Student: A glutamate on one helix of our target, a DUF3788 family protein from Bacteroidaceae, meets both an arginine and a serine from an antibody Fv.

The target is: MIVLFSVKLILTNKEEYPDDSVLERVLQQSYPMYRQMLQQLQAGGIEVAWNYYNDGKAWLGKLMWKKKNLGWLHVYSGMFRITIYFTEKYKPGVIGLDIPQNIKDGFLQASPSGKLIPLTLPIAQEQDLAVLLCLTEYKKKCR

The starting antibody is: VH: QVQLQESGPGLVKPSETLSLTCTVSGFSTSFGQWHWVRQAPGKGLEWLGVIIVGVGTKYNTPFTSRLTISVDTSKNQFSLKLSSVTAADTAVYYCARGSILALPHWGQGTLVTVSS VL: EIVLTQSPDFQSVTPKEKVTITCRASQSVSRELHWYQQKPDQSPKLLIKHASTLHSGIPSRFSGSGSGTDFTLTINSLEAEDAATYYCQQYYNLKYTFGQGTKLEIK

This is the structural model for those sequences.
Amino acid sequence: MIVLFSVKLILTNKEEYPDDSVLERVLQQSYPMYRQMLQQLQAGGIEVAWNYYNDGKAWLGKLMWKKKNLGWLHVYSGMFRITIYFTEKYKPGVIGLDIPQNIKDGFLQASPSGKLIPLTLPIAQEQDLAVLLCLTEYKKKCR
Amino acid sequence: QVQLQESGPGLVKPSETLSLTCTVSGFSTSFGQWHWVRQAPGKGLEWLGVIIVGVGTKYNTPFTSRLTISVDTSKNQFSLKLSSVTAADTAVYYCARGSILALPHWGQGTLVTVSS
Amino acid sequence: EIVLTQSPDFQSVTPKEKVTITCRASQSVSRELHWYQQKPDQSPKLLIKHASTLHSGIPSRFSGSGSGTDFTLTINSLEAEDAATYYCQQYYNLKYTFGQGTKLEIK
């Protein structure tokens, strides 16, 4: 399988809310994985809330558990990523999770955004969803 | 390569608990979606529920009070318990692995008869 | 709850004929509709996923079409081994439901 990557956000039309038909069109072969992610997140009480952000000129999804934002969903042509932010306080906890070392290494090498350290997770296969679920369940416990 | 095999008693008395185990090889039950589906003699397929490892379970509405699905990752197995059975629960029970919202892998099925 | 209704329930068929089976959903499922084949005394076998994508190893005489609420499974030149029961399936809201089945028998 050949996966084509785009480096820029694709949901840039402020007048076009990212409903299922829009997301199917832009995610293409990745759309079934996105649907599976939604179903698994929903089983854990997590829903995606879409907003258009004028500074980046794109729609972004928020992974909402109750009123808490657990992370960010970024959509590109044919793929998507989740970014979860943690403060320094939770670094040791993240490193102690049963998740792949390359994900931990990326987190350890990430450039902070203010006091927040991004953990970026591309979602391409079922194992990536297991990592995502581990991280979102841990994030629920963070302040 | 992925194989699933159901096991458990073929005969269960009314009002008792039906208990089945699915043994998985070629894939780890430490993640993923693991389903139970049944088929009464001469009838169609009826989805019972799923366990999403690390997240939780979802059961088909008629079974929410009677059904429990669980995973034992140390044995690479997942299980079904259906309490308070009646003759209406007589069926072939299938375990299945979910992948990309379909069910591409199924066990062979095991007939469970509920009878006095 | 999304109900899937298949037509016909039963059809007696002749080899080499074109056979069409329908599945109607009570609400839109977009293109997220899967088809299974179940031969007597066997487990179901995935045929078609996402309305029209042939699963690996399935003969090209099988095809699927449709979106929204109306879906079709077609067997373009029936073979004797295709005598089986066929089911459609959807998964919205993490609730998997199957159609009631369509049984094909050889005349």

How should I picture their interface?

Tutor: That is target Glu126, numbering sequentially along each chain, and its partners are VH Arg97 and Ser99. The site is helical, mixing charged residues, glutamines and nonpolar patches. All structures here are computer models, and the effects on binding are predicted from them rather than measured.

Student: VL Ser30 hydrogen-bonds to target Glu24. Should VL S30L bind worse than the starting design?

Tutor: No, it is predicted to bind better and becomes the current lead. Leucine rests against target Asp20, Glu24 and Tyr31, and that broader contact probably outweighs the lost hydrogen bond.

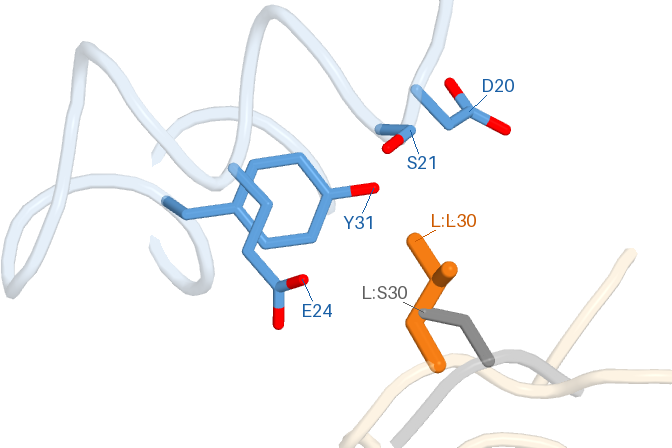
VL S30L is shown with the old side chain gray, the new one orange, and target Asp20, Ser21, Glu24 and Tyr31 blue. Here and below, any dashes link polar atoms that lie close in one sampled model; a bond that most other predictions lack is treated as absent in the text.

Student: VH Gly54 grazes target Glu137, and VL Leu94 lies against target Gln39. How would VH G54H/VL L94Y change engagement?

Tutor: It weakens predicted engagement, so the lead stays. No reliable arrangement of the complex emerges. Both mutations add bulk, but this pair alone cannot show which is responsible.

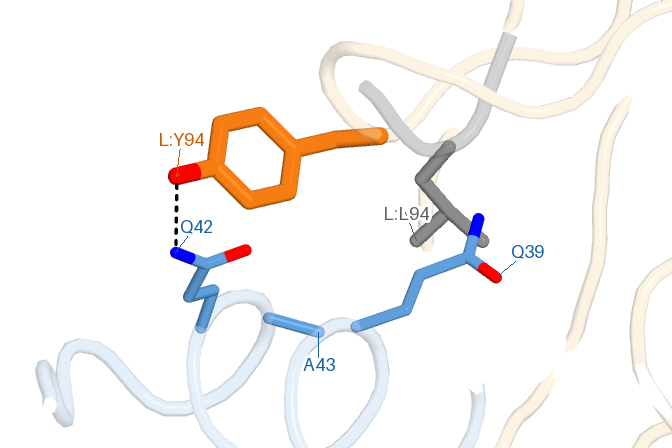
VL L94Y is shown with target Gln39, Gln42 and Ala43.

Student: VH Gln33 lightly brushes target Gln36 and Gln40, while VL Leu30 contacts target Asp20, Glu24 and Tyr31. Describe how VH Q33N/VL L30S binds compared with the current lead.

Tutor: It is expected to bind far more weakly and is dropped. Its placement is uncertain. Undoing the helpful leucine probably contributes, though the asparagine's share is unknown.

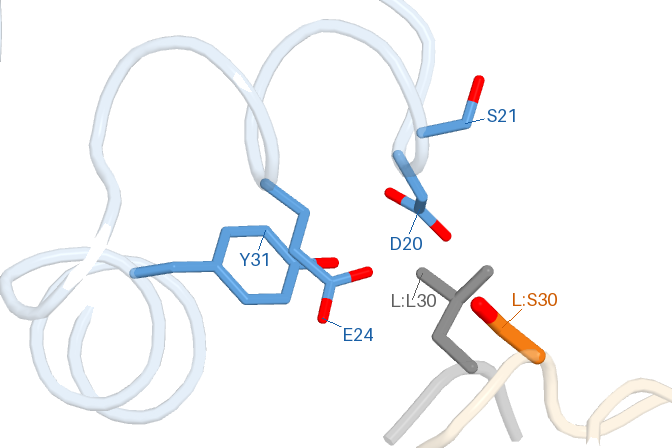
VL L30S appears beside target Asp20, Ser21, Glu24 and Tyr31.

Student: With VH Gly54 still skimming target Glu137 and VL Leu30 on that same patch, does VH G54H/VL L30R strengthen or weaken the complex?

Tutor: It strengthens the modelled complex, and both mutations carry forward. VH His54 packs against target Leu133 and Cys134, while VL Arg30 contacts target Asp20 and forms a salt bridge with Glu24. A ring covering nonpolar surface and a positive charge beside acids could each help. This also makes VL L94Y the likelier culprit in the earlier pair.

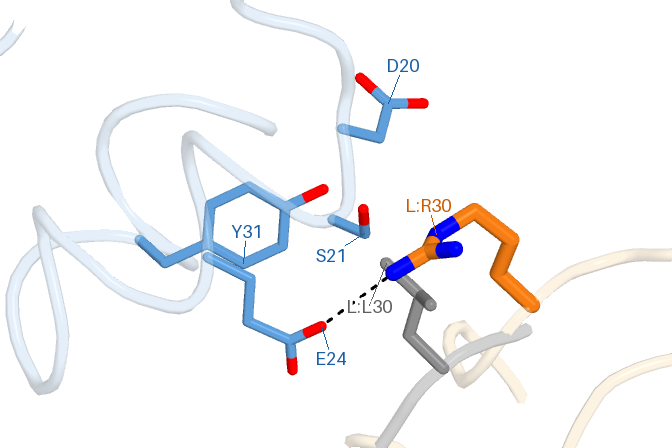
VL L30R is drawn with target Asp20, Ser21, Glu24 and Tyr31.

Student: VH Leu101 lies along target Arg35, Gln36 and Gln39, and VL Arg30 has that salt bridge. Quick check on VH L101H/VL R30H: gain, loss, or wash?

Tutor: A large predicted loss, so neither is kept. There is no trustworthy structure to inspect. Histidine is more polar than leucine and, unlike arginine, mostly uncharged, so packing and charge pairing may both suffer.

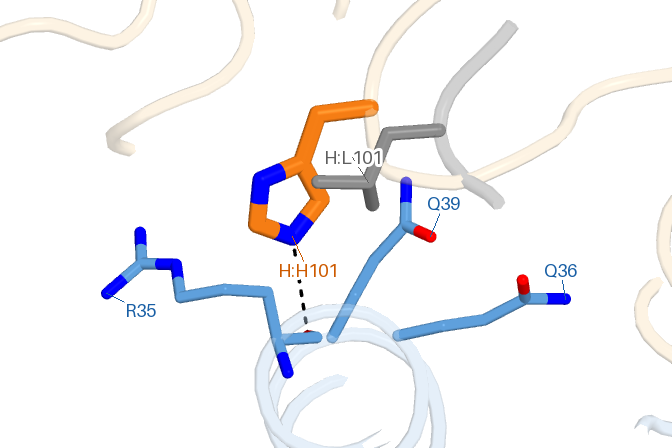
VH L101H is shown with target Arg35, Gln36 and Gln39.

Student: VL Leu94 now touches target Gln39 and Ala43. Should VL L94A bind worse than the current lead?

Tutor: Yes, far worse by prediction, so leucine stays. Alanine makes no lasting contact, probably because it is too short. A new hydrogen bond from VH Gln33 to target Gln39 apparently cannot compensate.

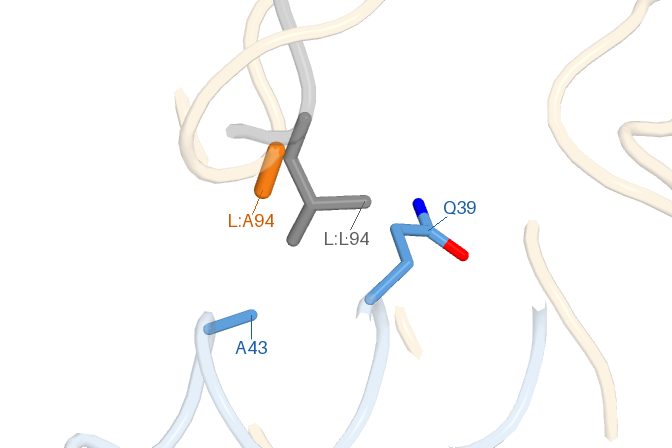
VL L94A appears with target Gln39 and Ala43.

Student: VH Gln33 still only brushes target Gln36 and Gln40. How would VH Q33P change engagement?

Tutor: It greatly weakens predicted engagement and is set aside. The model gives no dependable contacts to explain why. Proline restricts the backbone and removes its amide hydrogen, which might distort CDR-H1.

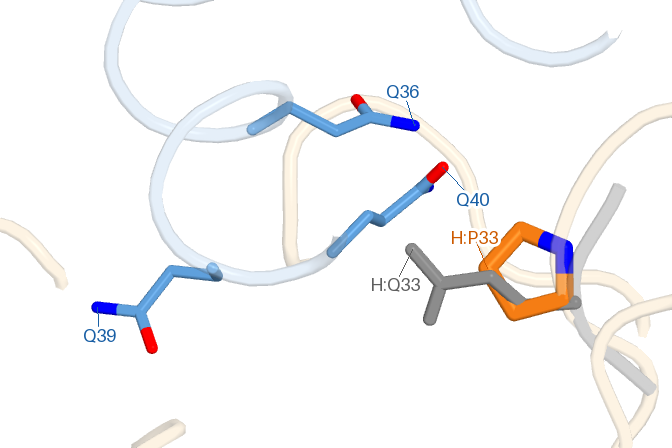
VH Q33P is drawn beside target Gln36, Gln39 and Gln40.

Student: VL Arg30 contacts target Asp20 and Glu24, while VL Glu32 scarcely reaches target Arg35. How does VL R30Q/E32D compare with the current lead?

Tutor: It is predicted to bind about as well, and the lead is unchanged. VL Gln30 hydrogen-bonds to target Asp20, VL Asp32 forms a salt bridge with target Arg35, and VH Gln33 gains a hydrogen bond to target Gln39. These may offset losing the arginine's salt bridge.

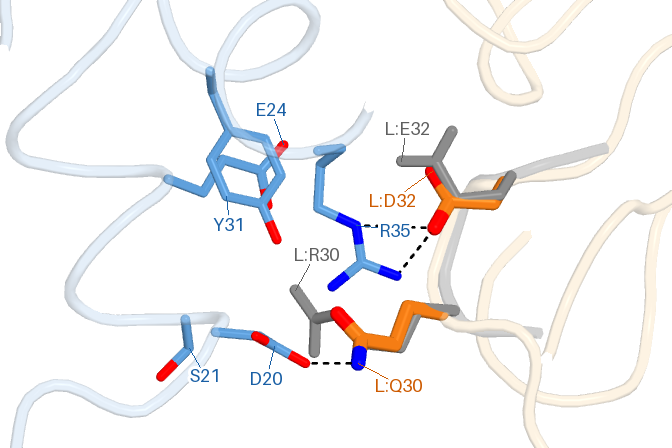
VL R30Q/E32D is shown with target Asp20, Ser21, Glu24, Tyr31 and Arg35.

Student: Back at VH Leu101, against target Arg35, Gln36 and Gln39, does VH L101Y strengthen or weaken the complex?

Tutor: It weakens it in the prediction, so leucine remains. Tyrosine makes hydrogen bonds with target Arg35 and Gln39, and some contacts form elsewhere. However, VH Ile100 loses target Met33, VL His50 loses target Pro32, and VL Leu94 loses target Gln39. The larger ring may unsettle the surrounding packing.

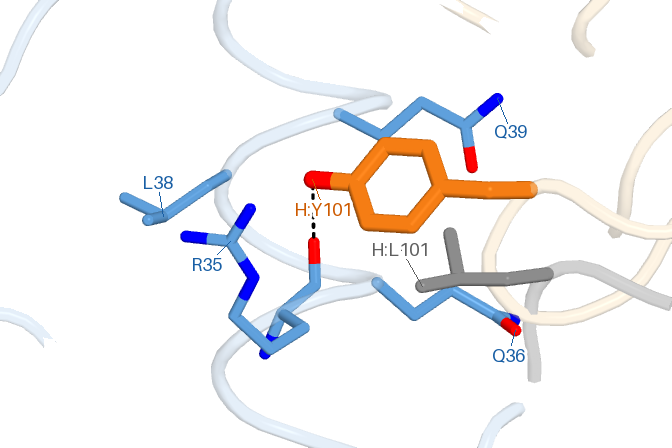
VH L101Y appears with target Arg35, Gln36, Leu38 and Gln39.

Student: VH Val55 sits against target Ala43 and Leu133. Is VH V55T a gain, loss, or wash?

Tutor: A large computed loss, so valine stays. The resulting geometry is unclear. Threonine is nearly the same shape but swaps a methyl for a hydroxyl, which is probably costly to bury between nonpolar side chains.

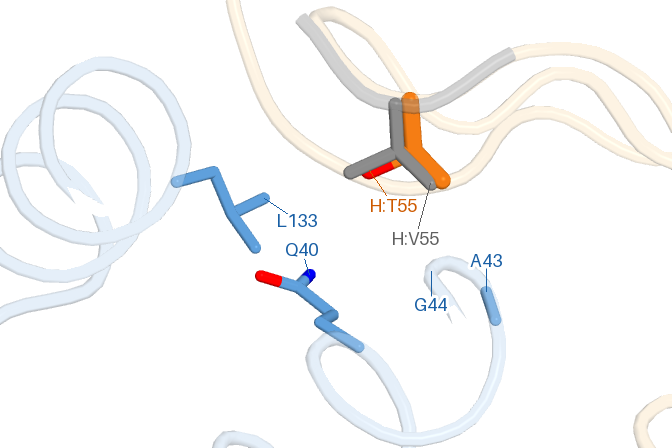
VH V55T is drawn with target Gln40, Ala43, Gly44 and Leu133.

Student: VH Gln33 has its glancing contact with target Gln36 and Gln40, and VH Thr57 has no consistent partner. Should VH Q33T/T57A bind worse than the current lead?

Tutor: No, it is predicted to bind far better and becomes the lead. VH Thr33 packs against target Gln40, while VH Ala57 still makes no stable contact. VH Phe31 reaches target Glu126, VH Lys58 hydrogen-bonds to the backbone of target Ala43, and the VL Tyr92 backbone bonds to target Arg35. The loops may seat better, but neither mutation can take sole credit.

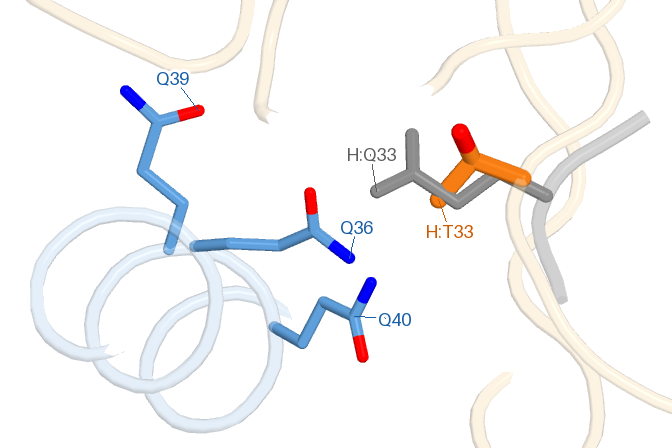
VH Q33T is shown beside target Gln36, Gln39 and Gln40.

Student: VH Arg97 forms a salt bridge with target Glu126. How would VH R97V change engagement?

Tutor: It sharply weakens predicted engagement, so arginine is retained. Valine loses touch with the target, and backbone hydrogen bonds to target Gln36 and Gln39 disappear, as does VH Ile100's contact with target Met33. Despite some new VL packing, this suggests the salt bridge helps position the wider interface.

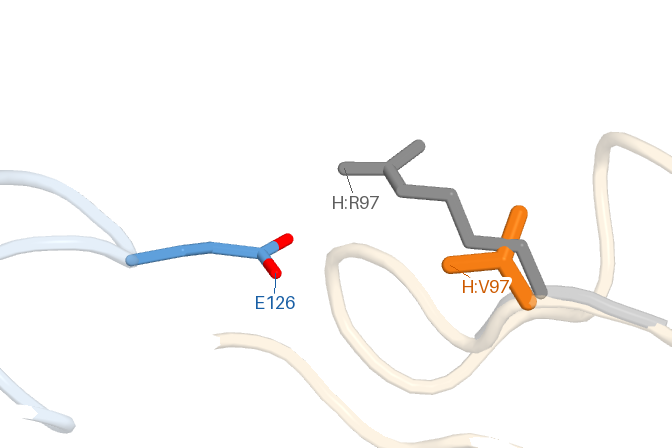
VH R97V appears with target Glu126.

Student: VH His54 rests on target Leu133 and Cys134. Describe how VH H54W binds compared with the current lead.

Tutor: It is expected to bind more weakly, so histidine stays. Tryptophan keeps those contacts and adds packing and a hydrogen bond at target Ala130. Yet VH Ile100 loses target Met33, and VL Arg30 loses a hydrogen bond to target Tyr31. Accommodating the bigger ring may shift the antibody.

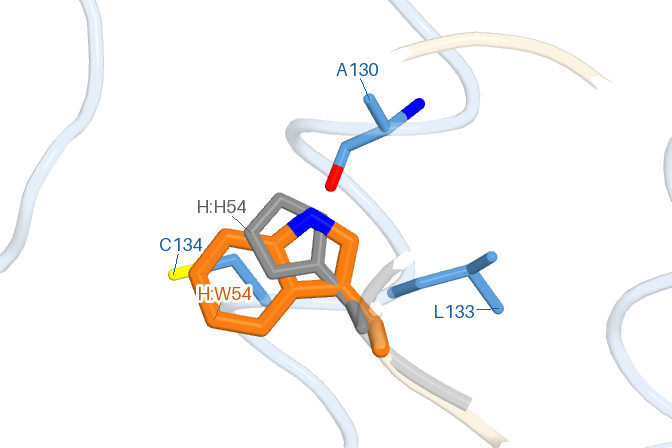
VH H54W is drawn with target Ala130, Leu133 and Cys134.

Student: VH Ser99 hydrogen-bonds to target Glu126. Does VH S99N strengthen or weaken the complex?

Tutor: It weakens the modelled complex and is not kept. Asparagine only grazes target Gln36 and Glu126, and contacts elsewhere with target Tyr31, Met33 and Gln36 are lost. Serine's short hydroxyl probably suits a spacing that the longer amide cannot match.

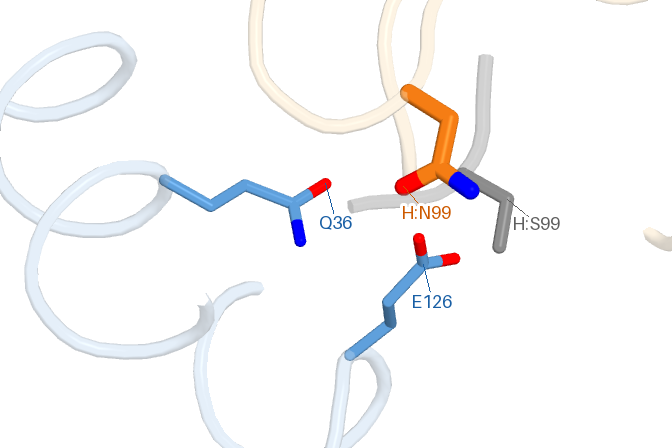
VH S99N is shown with target Gln36 and Glu126.

Student: VL Lys95 has no persistent contact with the target. Quick check on VL K95P: gain, loss, or wash?

Tutor: A predicted gain, and it joins the lead. Proline has no persistent contact either, and VH Phe31 loses target Glu126, so contacts do not explain the result. Proline might hold CDR-L3 in a favorable shape.

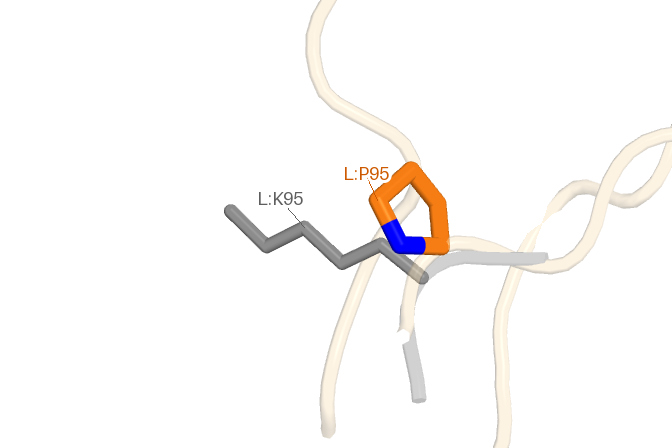
VL K95P is shown with no target residue near enough to draw.

Student: VH Val53 only just reaches target Leu133. Should VH V53A bind worse than the current lead?

Tutor: Yes, it is predicted to bind far worse, so valine remains. Alanine falls out of contact. Although new contacts form elsewhere, VH His54 loses target Leu133 and Cys134, and VH Phe31 loses target Gln127. Valine probably supports the loops that present those residues.

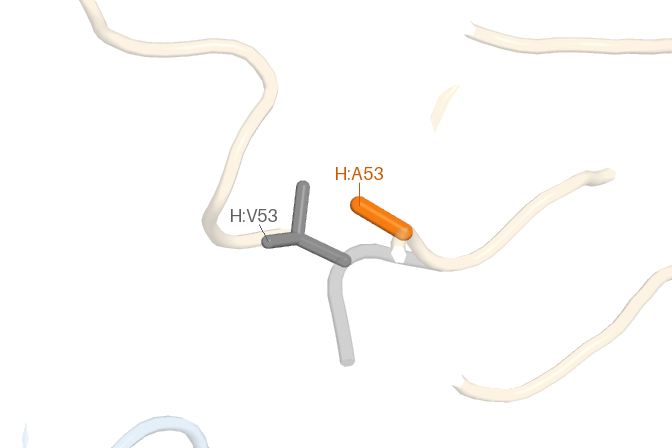
VH V53A is shown with no target residue close enough to include.

Student: Which design ranks best overall, and what does this target want from a binder?

Tutor: The best carries VH Q33T/G54H/T57A and VL S30R/K95P, and is predicted to bind far better than the start.

Its sequence is: VH: QVQLQESGPGLVKPSETLSLTCTVSGFSTSFGTWHWVRQAPGKGLEWLGVIIVHVGAKYNTPFTSRLTISVDTSKNQFSLKLSSVTAADTAVYYCARGSILALPHWGQGTLVTVSS VL: EIVLTQSPDFQSVTPKEKVTITCRASQSVRRELHWYQQKPDQSPKLLIKHASTLHSGIPSRFSGSGSGTDFTLTINSLEAEDAATYYCQQYYNLPYTFGQGTKLEIK

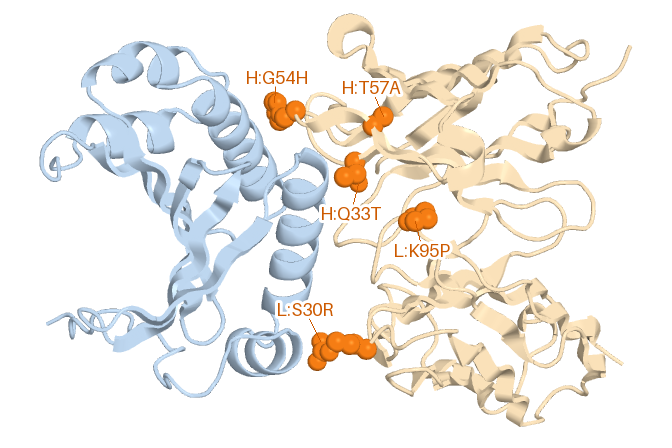
The whole final complex shows the target in pale blue and the binder in pale orange, with side chains that differ from the start as orange spheres.

Tutor: The predictions favor complementary partners for the target's acids: VH Arg97 and the small hydroxyl of VH Ser99 at target Glu126, and VL Arg30 and Arg31 at target Glu24. VL is somewhat flexible here, since Gln30 with Asp32 does about as well.

They also favor aliphatic packing, with VH Ile100 on target Pro32 and Met33, VH Leu101 along target Arg35, Gln36 and Gln39, and VH Val55 against target Ala43 and Leu133. Nearby, VH His54 covers target Leu133 and Cys134 with a modest ring. VH Thr33 and Ala57 are favored as a pair. VH Val53, VL Leu94 and VL Pro95 are worth keeping, perhaps for loop shape, although none is a main contact in the final model.

The predictions argue against larger aromatics at VH 54 and 101, a hydroxyl at VH 55, proline at VH 33, trimming VH 53 or VL 94 to alanine, and disturbing either polar partner of target Glu126. Extra local contacts are not enough when packing elsewhere gives way.